Designing a minibinder against ThiS

A phenylalanine on a surface loop sits at the centre of this site on the bacterial thiamine biosynthesis protein ThiS. An 89-residue minibinder meets it with a loop and its second helix. All structures and binding outcomes here are computed, not measured.

Target sequence: MIIEVNGEKRQLDQPQVLAEAITHWGYQCALIAVAHNDEFVPRSRYAATPLQDGDRLEIVAPMQGG

Starting binder: MSLKEKIKNALKNAKKDGKIVSSEASENGGSVTATVEFPDGTVKNLVAPKASKGVEPSLATLPLDDDITDDDIKDFIMVVYETAKRKAQ

Here is the predicted structure of the unmutated complex.
Amino acid sequence: MIIEVNGEKRQLDQPQVLAEAITHWGYQCALIAVAHNDEFVPRSRYAATPLQDGDRLEIVAPMQGG
Amino acid sequence: MSLKEKIKNALKNAKKDGKIVSSEASENGGSVTATVEFPDGTVKNLVAPKASKGVEPSLATLPLDDDITDDDIKDFIMVVYETAKRKAQ
């Protein structure tokens, strides 16, 4: 499935939750903030937020580009 | 503490931290809308769930529930601010 992350398309091989995708892409969950389809996702909900084809994520960290 | 008060407190703390210049929050029909001005002159409307109001689609909507912490609201403000900067590029 295809997920848009910060305006760039990325592919996932299978359905998974936000927490899994974040770890797969190399983010640290404790250091980021996420919006899923224009809805903020609290850090405690990452493991309970399923991703679907065509979803949009905004993932931000205090040290952008690092 | 109500969602409006949590949002107002987070905006107050963000202002103290120098992340925003000013803010104004209002509640209408169970939705909370805050207008926030950032140091670069950017103005954004933050919307808690229910009806959004008359601005461009916001990149972040804060879900209503009692488990939202003050740290979550700070993260929410950060998402809105940084996403707006990225898209304005």
């Amino acid at each position: 499935m295809i997920i848009e992350v910060n305006g760039e398309k990325r592919q996932l091989d299978q359905p998974q939750v936000l927490a899994e995708a974040i770890t797969h892409w190399g983010y640290q969950c404790a250091l980021i903030a996420v919006a899923h389809n224009d809805e903020f996702v609290p850090r405690s909900r990452y493991a309970a937020t399923p991703l679907q084809d065509g979803d949009r994520l905004e993932i931000v960290a205090p040290m952008q580009g690092g | 503490m109500s969602l409006k008060e949590k949002i107002k407190n987070a905006l107050k703390n963000a202002k103290k931290d120098g992340k925003i210049v000013s803010s104004e929050a209002s509640e209408n029909g169970g939705s909370v809308t805050a207008t926030v001005e950032f140091p670069d002159g950017t103005v954004k409307n933050l919307v808690a769930p229910k009806a959004s109001k008359g601005v461009e689609p916001s990149l972040a909507t804060l879900p209503l529930d009692d488990d939202i912490t003050d740290d979550d609201i700070k993260d929410f403000i950060m998402v809105v601010y940084e996403t707006a900067k990225r898209k304005a590029q």

Each step mutates the best design so far, and its mutations carry forward only where stated.

Step 1. Q: How does L59R+R86D rate for binding? A: Most likely harmful. Loop residue L59 only grazes target A35 and D38, but R86, on helix 2, hydrogen-bonds to the backbone of target N6 and forms a salt bridge with target E58. The mutant cannot be placed reliably, so repulsion between aspartate and that glutamate is only an inference.

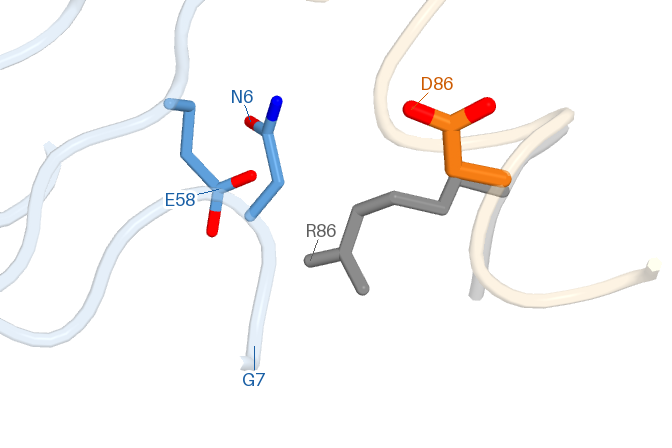
R86D near target N6, G7 and E58, with the old side chain gray, the new one orange and target residues blue. Each close-up shows one of several predicted models, with close polar atoms joined by dashes; only those that persist from model to model count as bonds in the text.

Step 2. Q: Is L59I+I68A likely to strengthen binding? A: No, it is probably neutral. Both loop positions lose touch with the target, suggesting that the light contacts of L59 and the packing of I68 against target P42 are dispensable here.

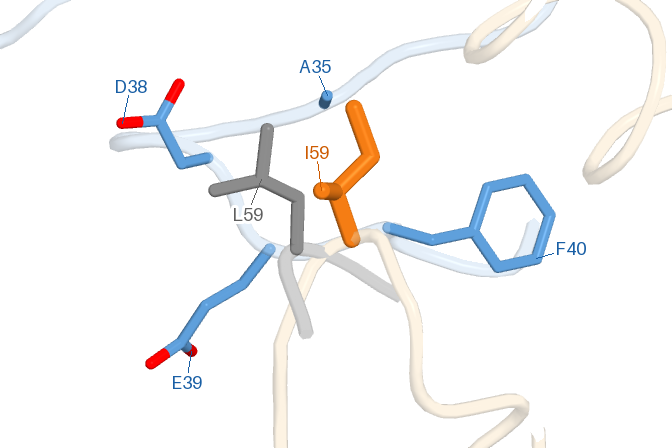
L59I near target A35 and D38, with the old binder laid onto the new pose.

Step 3. Q: L59F+A60Y would impair recognition of the target: true? A: Not true; predicted recognition stays steady. In the binder's loop, F59 brushes target D38, and Y60 rests against target A35 and D38 more fully than alanine does. Binder M78 loses target V60, which may offset that gain.

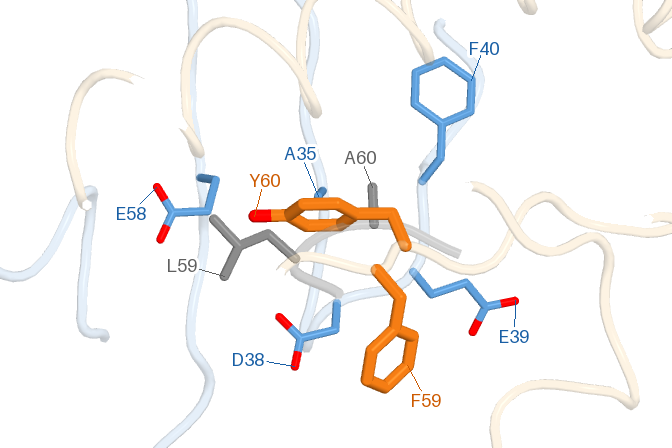
A60Y and L59F beside target A35, D38 and F40.

Step 4. Q: Good or bad for binding: V79L+K87Y? A: Neither, by prediction. On helix 2, the larger L79 keeps target A33, V34, F40 and V60 and also reaches A35 and E58. Y87 hydrogen-bonds to target E58, which lysine only skims, and to the backbone of target G7. These extra contacts bring no evident benefit.

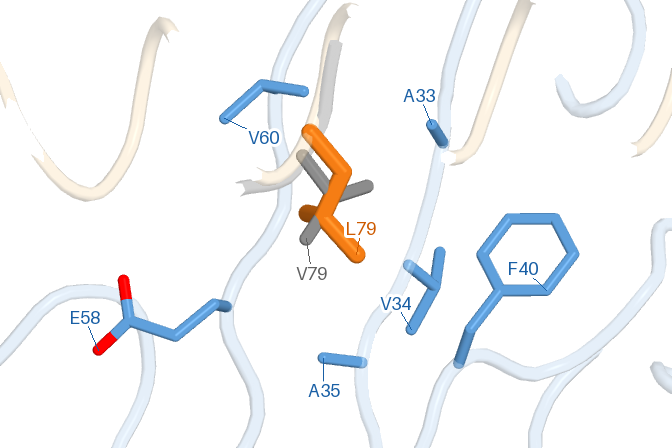
V79L among target A33, V34, A35, F40, E58 and V60.

Step 5. Q: How does A60Y+P63E rate for binding? A: Most likely neutral. In the loop, Y60 again lies against target A35 and D38. Replacing P63 gives up packing with target E39 and F40 and puts a negative charge near E39, while binder V79 loses target V60. Gains and losses may cancel.

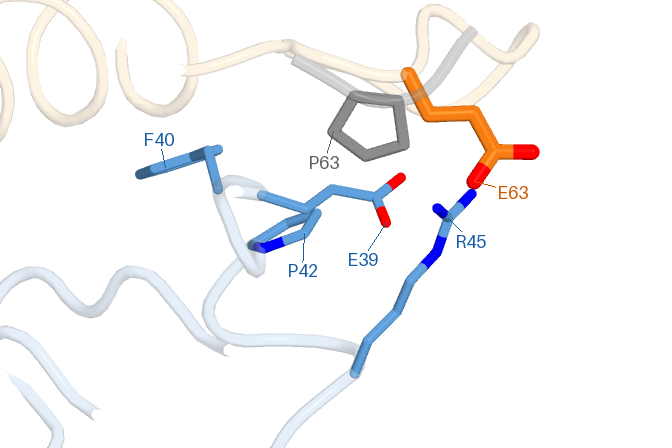
P63E near target E39 and F40.

Step 6. Q: Is D72N+R86V likely to strengthen binding? A: No, it probably weakens it. On helix 2, D72 sits against target F40 and P42. No dependable pose emerges for the mutant, but valine cannot reproduce arginine's polar bonds to target N6 and E58, a plausible cause.

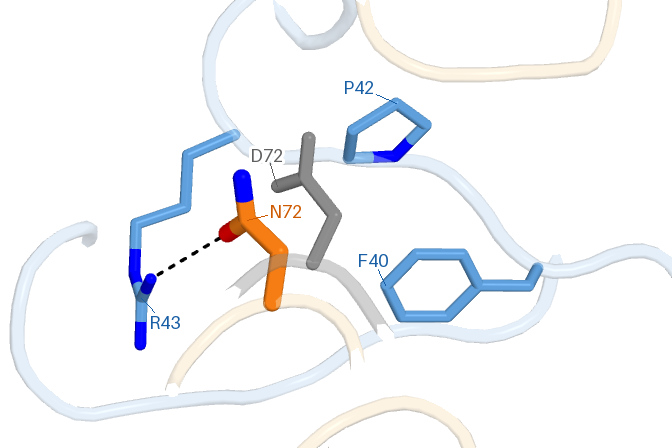
D72N beside target F40, P42 and R43.

Step 7. Q: V32I+E82Y would impair recognition: true? A: Not true; predicted recognition improves, and both mutations carry forward. Binder position 32, on strand 2, makes no lasting target contact. Position 82, on helix 2, touches target V60 before and after, and an aromatic ring may suit that nonpolar neighbour better than a carboxylate. The gain comes although binder L62, I68 and M78 lose target F40, P42 and V60, respectively.

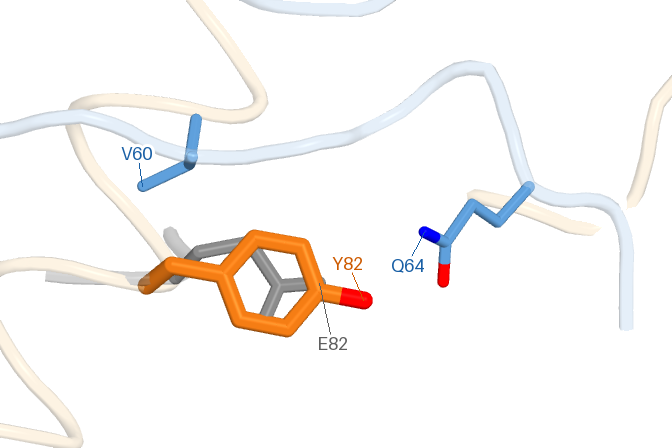
E82Y near target V60 and Q64.

Step 8. Q: Good or bad for binding: A51T+R86K? A: Bad, as modelled. Loop position 51 stays off the interface. K86 keeps the salt bridge to target E58 but loses the packing and hydrogen bond with target N6, suggesting that charge alone cannot replace arginine's reach and branched tip. Other contacts also rearrange, so the cause is uncertain.

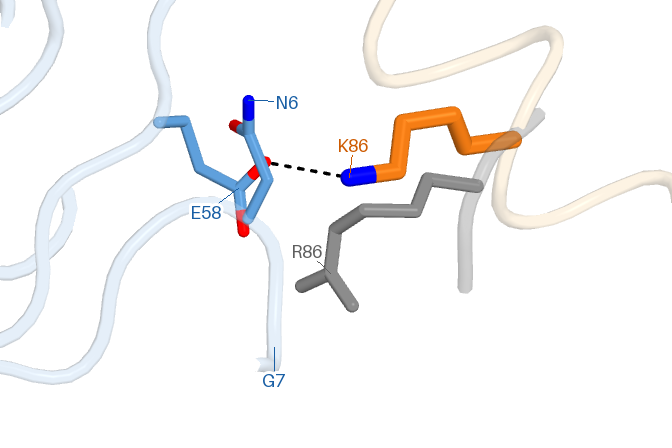
R86K beside target N6, G7 and E58.

Step 9. Q: How does P63H+F76M rate for binding? A: Most likely harmful. Loop residue H63 merely grazes target E39, whereas proline covers both E39 and F40. On helix 2, M76 still meets target F40, but D72 no longer does. Thinner packing around that ring may be the cost.

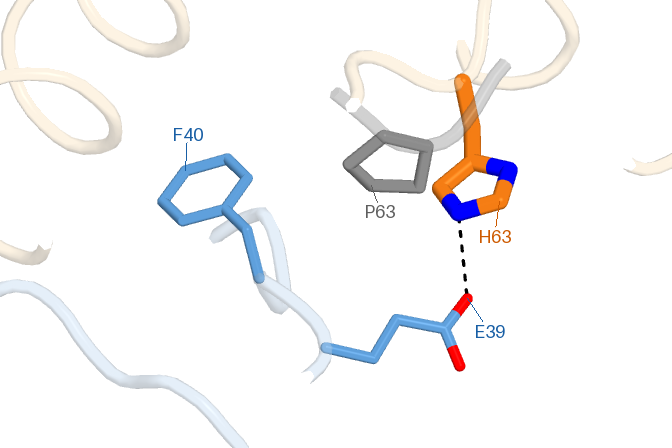
P63H beside target E39 and F40.

Step 10. Q: Is D67W+M78F likely to strengthen binding? A: No, it probably weakens it greatly. Loop residue D67 lightly touches target R45, and M78, on helix 2, leans on target P62. The bulky rings may not fit, but the mutant's placement is too uncertain to tell.

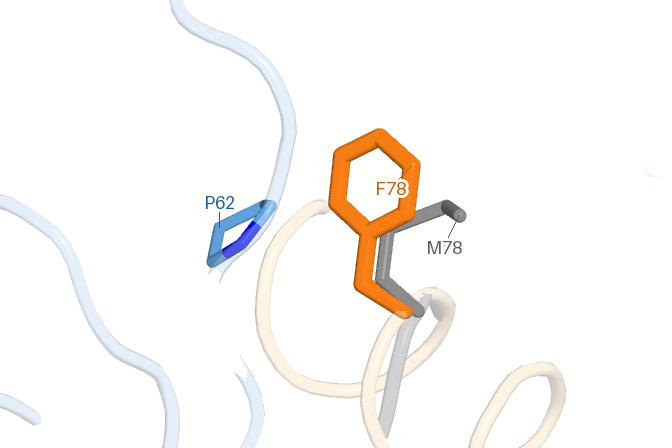
M78F beside target P62.

Step 11. Q: A14L+K87R would impair recognition: true? A: Not true; recognition is predicted to improve, and both mutations are kept. Position 14, on helix 1, has no stable target contact. K87 by now forms a salt bridge with target D38, while R87 bridges both D38 and E58, which may outweigh its closeness to the positive target R56.

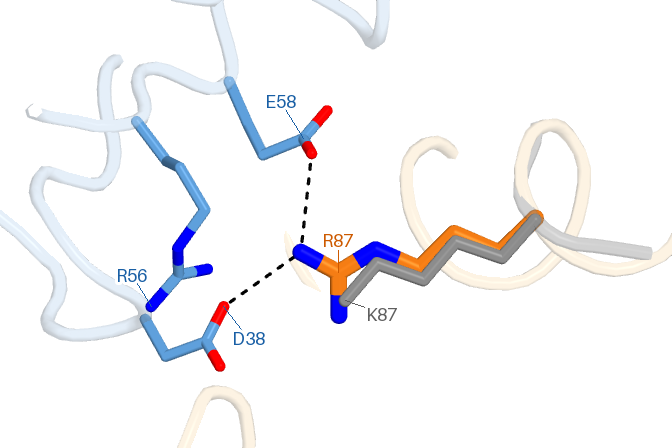
K87R among target D38, R56 and E58.

Step 12. Q: Good or bad for binding: A34L+S58A? A: Good, by prediction, and both carry forward. Binder position 34, on strand 2, stays off the interface, and loop position 58 brushes target D38 either way. The contacts do not explain the gain.

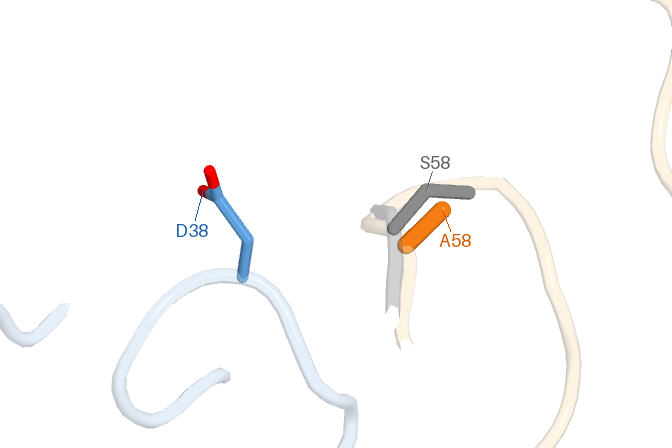
S58A beside target D38.

Step 13. Q: How does P63R+Y82E rate for binding? A: Most likely harmful. R63 trades proline's packing for a salt bridge with target E39, and binder A58 gains a backbone hydrogen bond to target D38. E82 still touches target V60. Losing the tyrosine ring may hurt, consistent with step 7, but so may losing the proline.

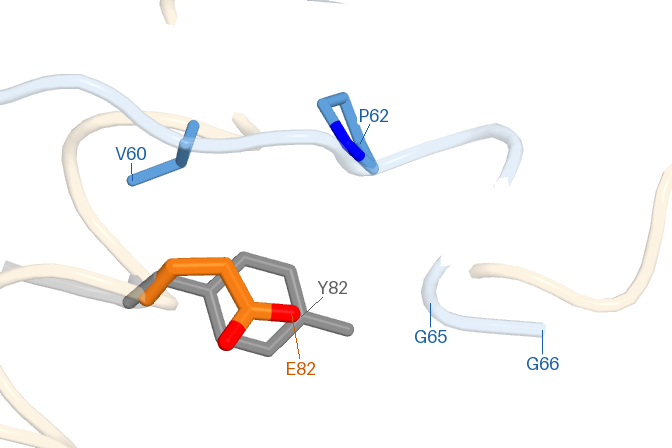
Y82E near target V60, P62, G65 and G66.

Step 14. Q: Is L59D+P63R likely to strengthen binding? A: No, predicted binding is far weaker. L59 now lies against target D38 and shares a backbone hydrogen bond with it. Aspartate loses both interactions, perhaps through charge repulsion. R63 pairs with target E39 and bonds to target R45 through the backbone, but approaches that residue's positive charge and leaves target F40. New backbone bonds from binder T61 do not compensate.

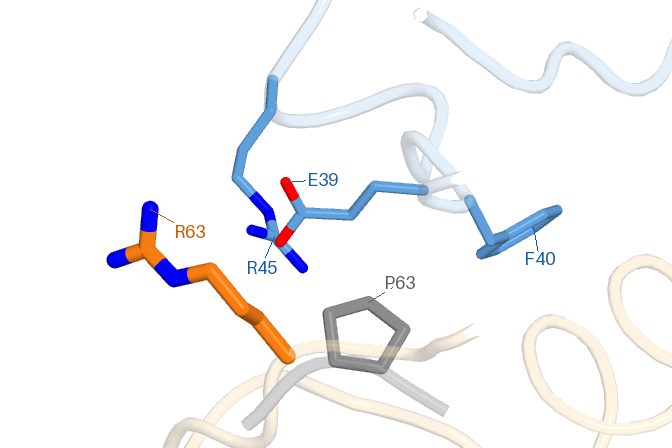
P63R among target E39, F40 and R45.

Step 15. Q: F76V+V79S would impair recognition: true? A: True, and severely so in the prediction. Both smaller helix 2 residues still touch target F40, and V76 reaches target P42, but S79 loses target A33 and V60. The binder shifts, and its L59 loses the backbone bond to target D38. The nonpolar centre is probably underfilled.

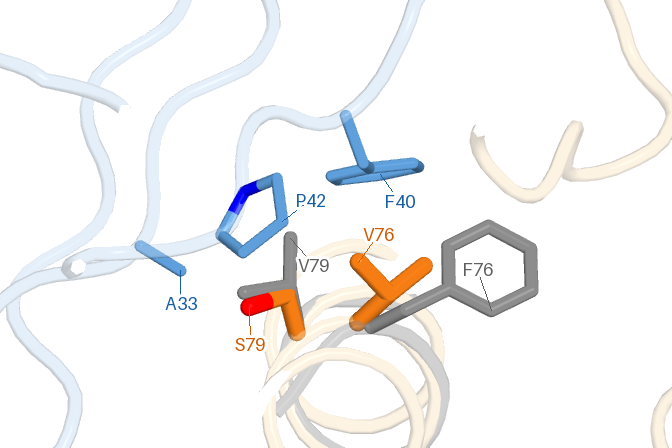
V79S and F76V near target A33, F40 and P42, with the old binder laid onto the new pose.

Step 16. Q: Good or bad for binding: T33L+D70I? A: Good, as modelled, and both are kept. Neither position 33, on strand 2, nor 70, on helix 2, steadily contacts the target. The effect may be indirect: binder K50 gains a salt bridge with target E39, A58 a backbone bond with target D38, and I68 contact with target P42.

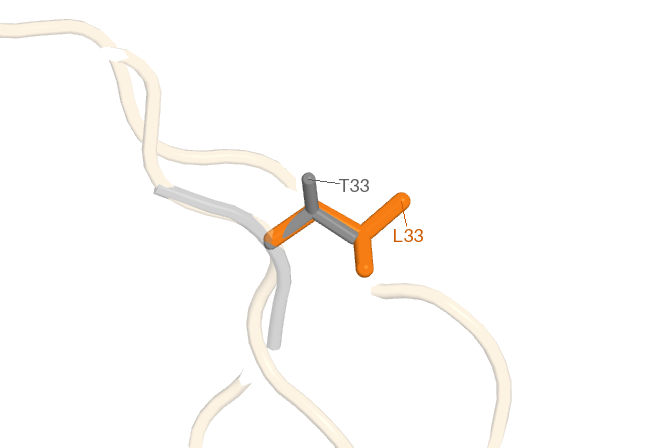
T33L, with no target residue close enough to draw.

Step 17. Q: How does V79I+R86L rate for binding? A: Most likely very harmful. I79 gains target V34 and A35 but leaves F40, and L86 gives up target N6 and E58. Binder A58 and Y82 also lose their links to target D38 and G66, respectively. The result fits the other R86 replacements, though either mutation could contribute.

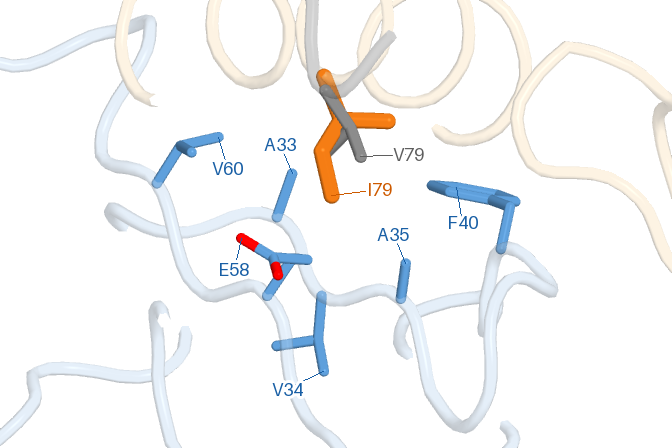
V79I among target A33, V34, A35, F40 and V60.

The best design overall comes from step 16. It carries A14L+V32I+T33L+A34L+S58A+D70I+E82Y+K87R and is predicted to bind far better than the start, with a confidently modelled interface.

Final binder: MSLKEKIKNALKNLKKDGKIVSSEASENGGSILLTVEFPDGTVKNLVAPKASKGVEPALATLPLDDDITIDDIKDFIMVVYYTAKRRAQ

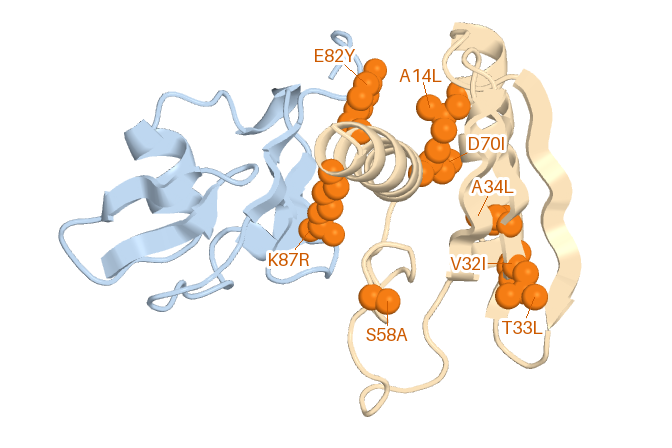
The final complex, with the target pale blue, the binder pale orange and side chains that differ from the start as orange spheres.

The predictions favor a binder that surrounds target F40 with P63, D72, D75 and the hydrophobic F76 and V79, with leucine also tolerated at 79. They favor an aromatic Y82 over target V60 and P62, arginine at 86 for target N6 and E58, and arginine at 87 for target D38 and E58. Around this centre, the binder's loop backbone bonds to target D38, its K50 pairs with target E39, its D75 with target R43, and its D65 and D67 with target R45. Every improvement also includes a larger hydrophobic residue off the interface, though paired mutations leave individual credit uncertain. With that same caution, the predictions argue against replacing R86, shrinking 76 and 79 together, placing a charge at 59, putting histidine or arginine at 63, or adding bulky rings at 67 and 78 together.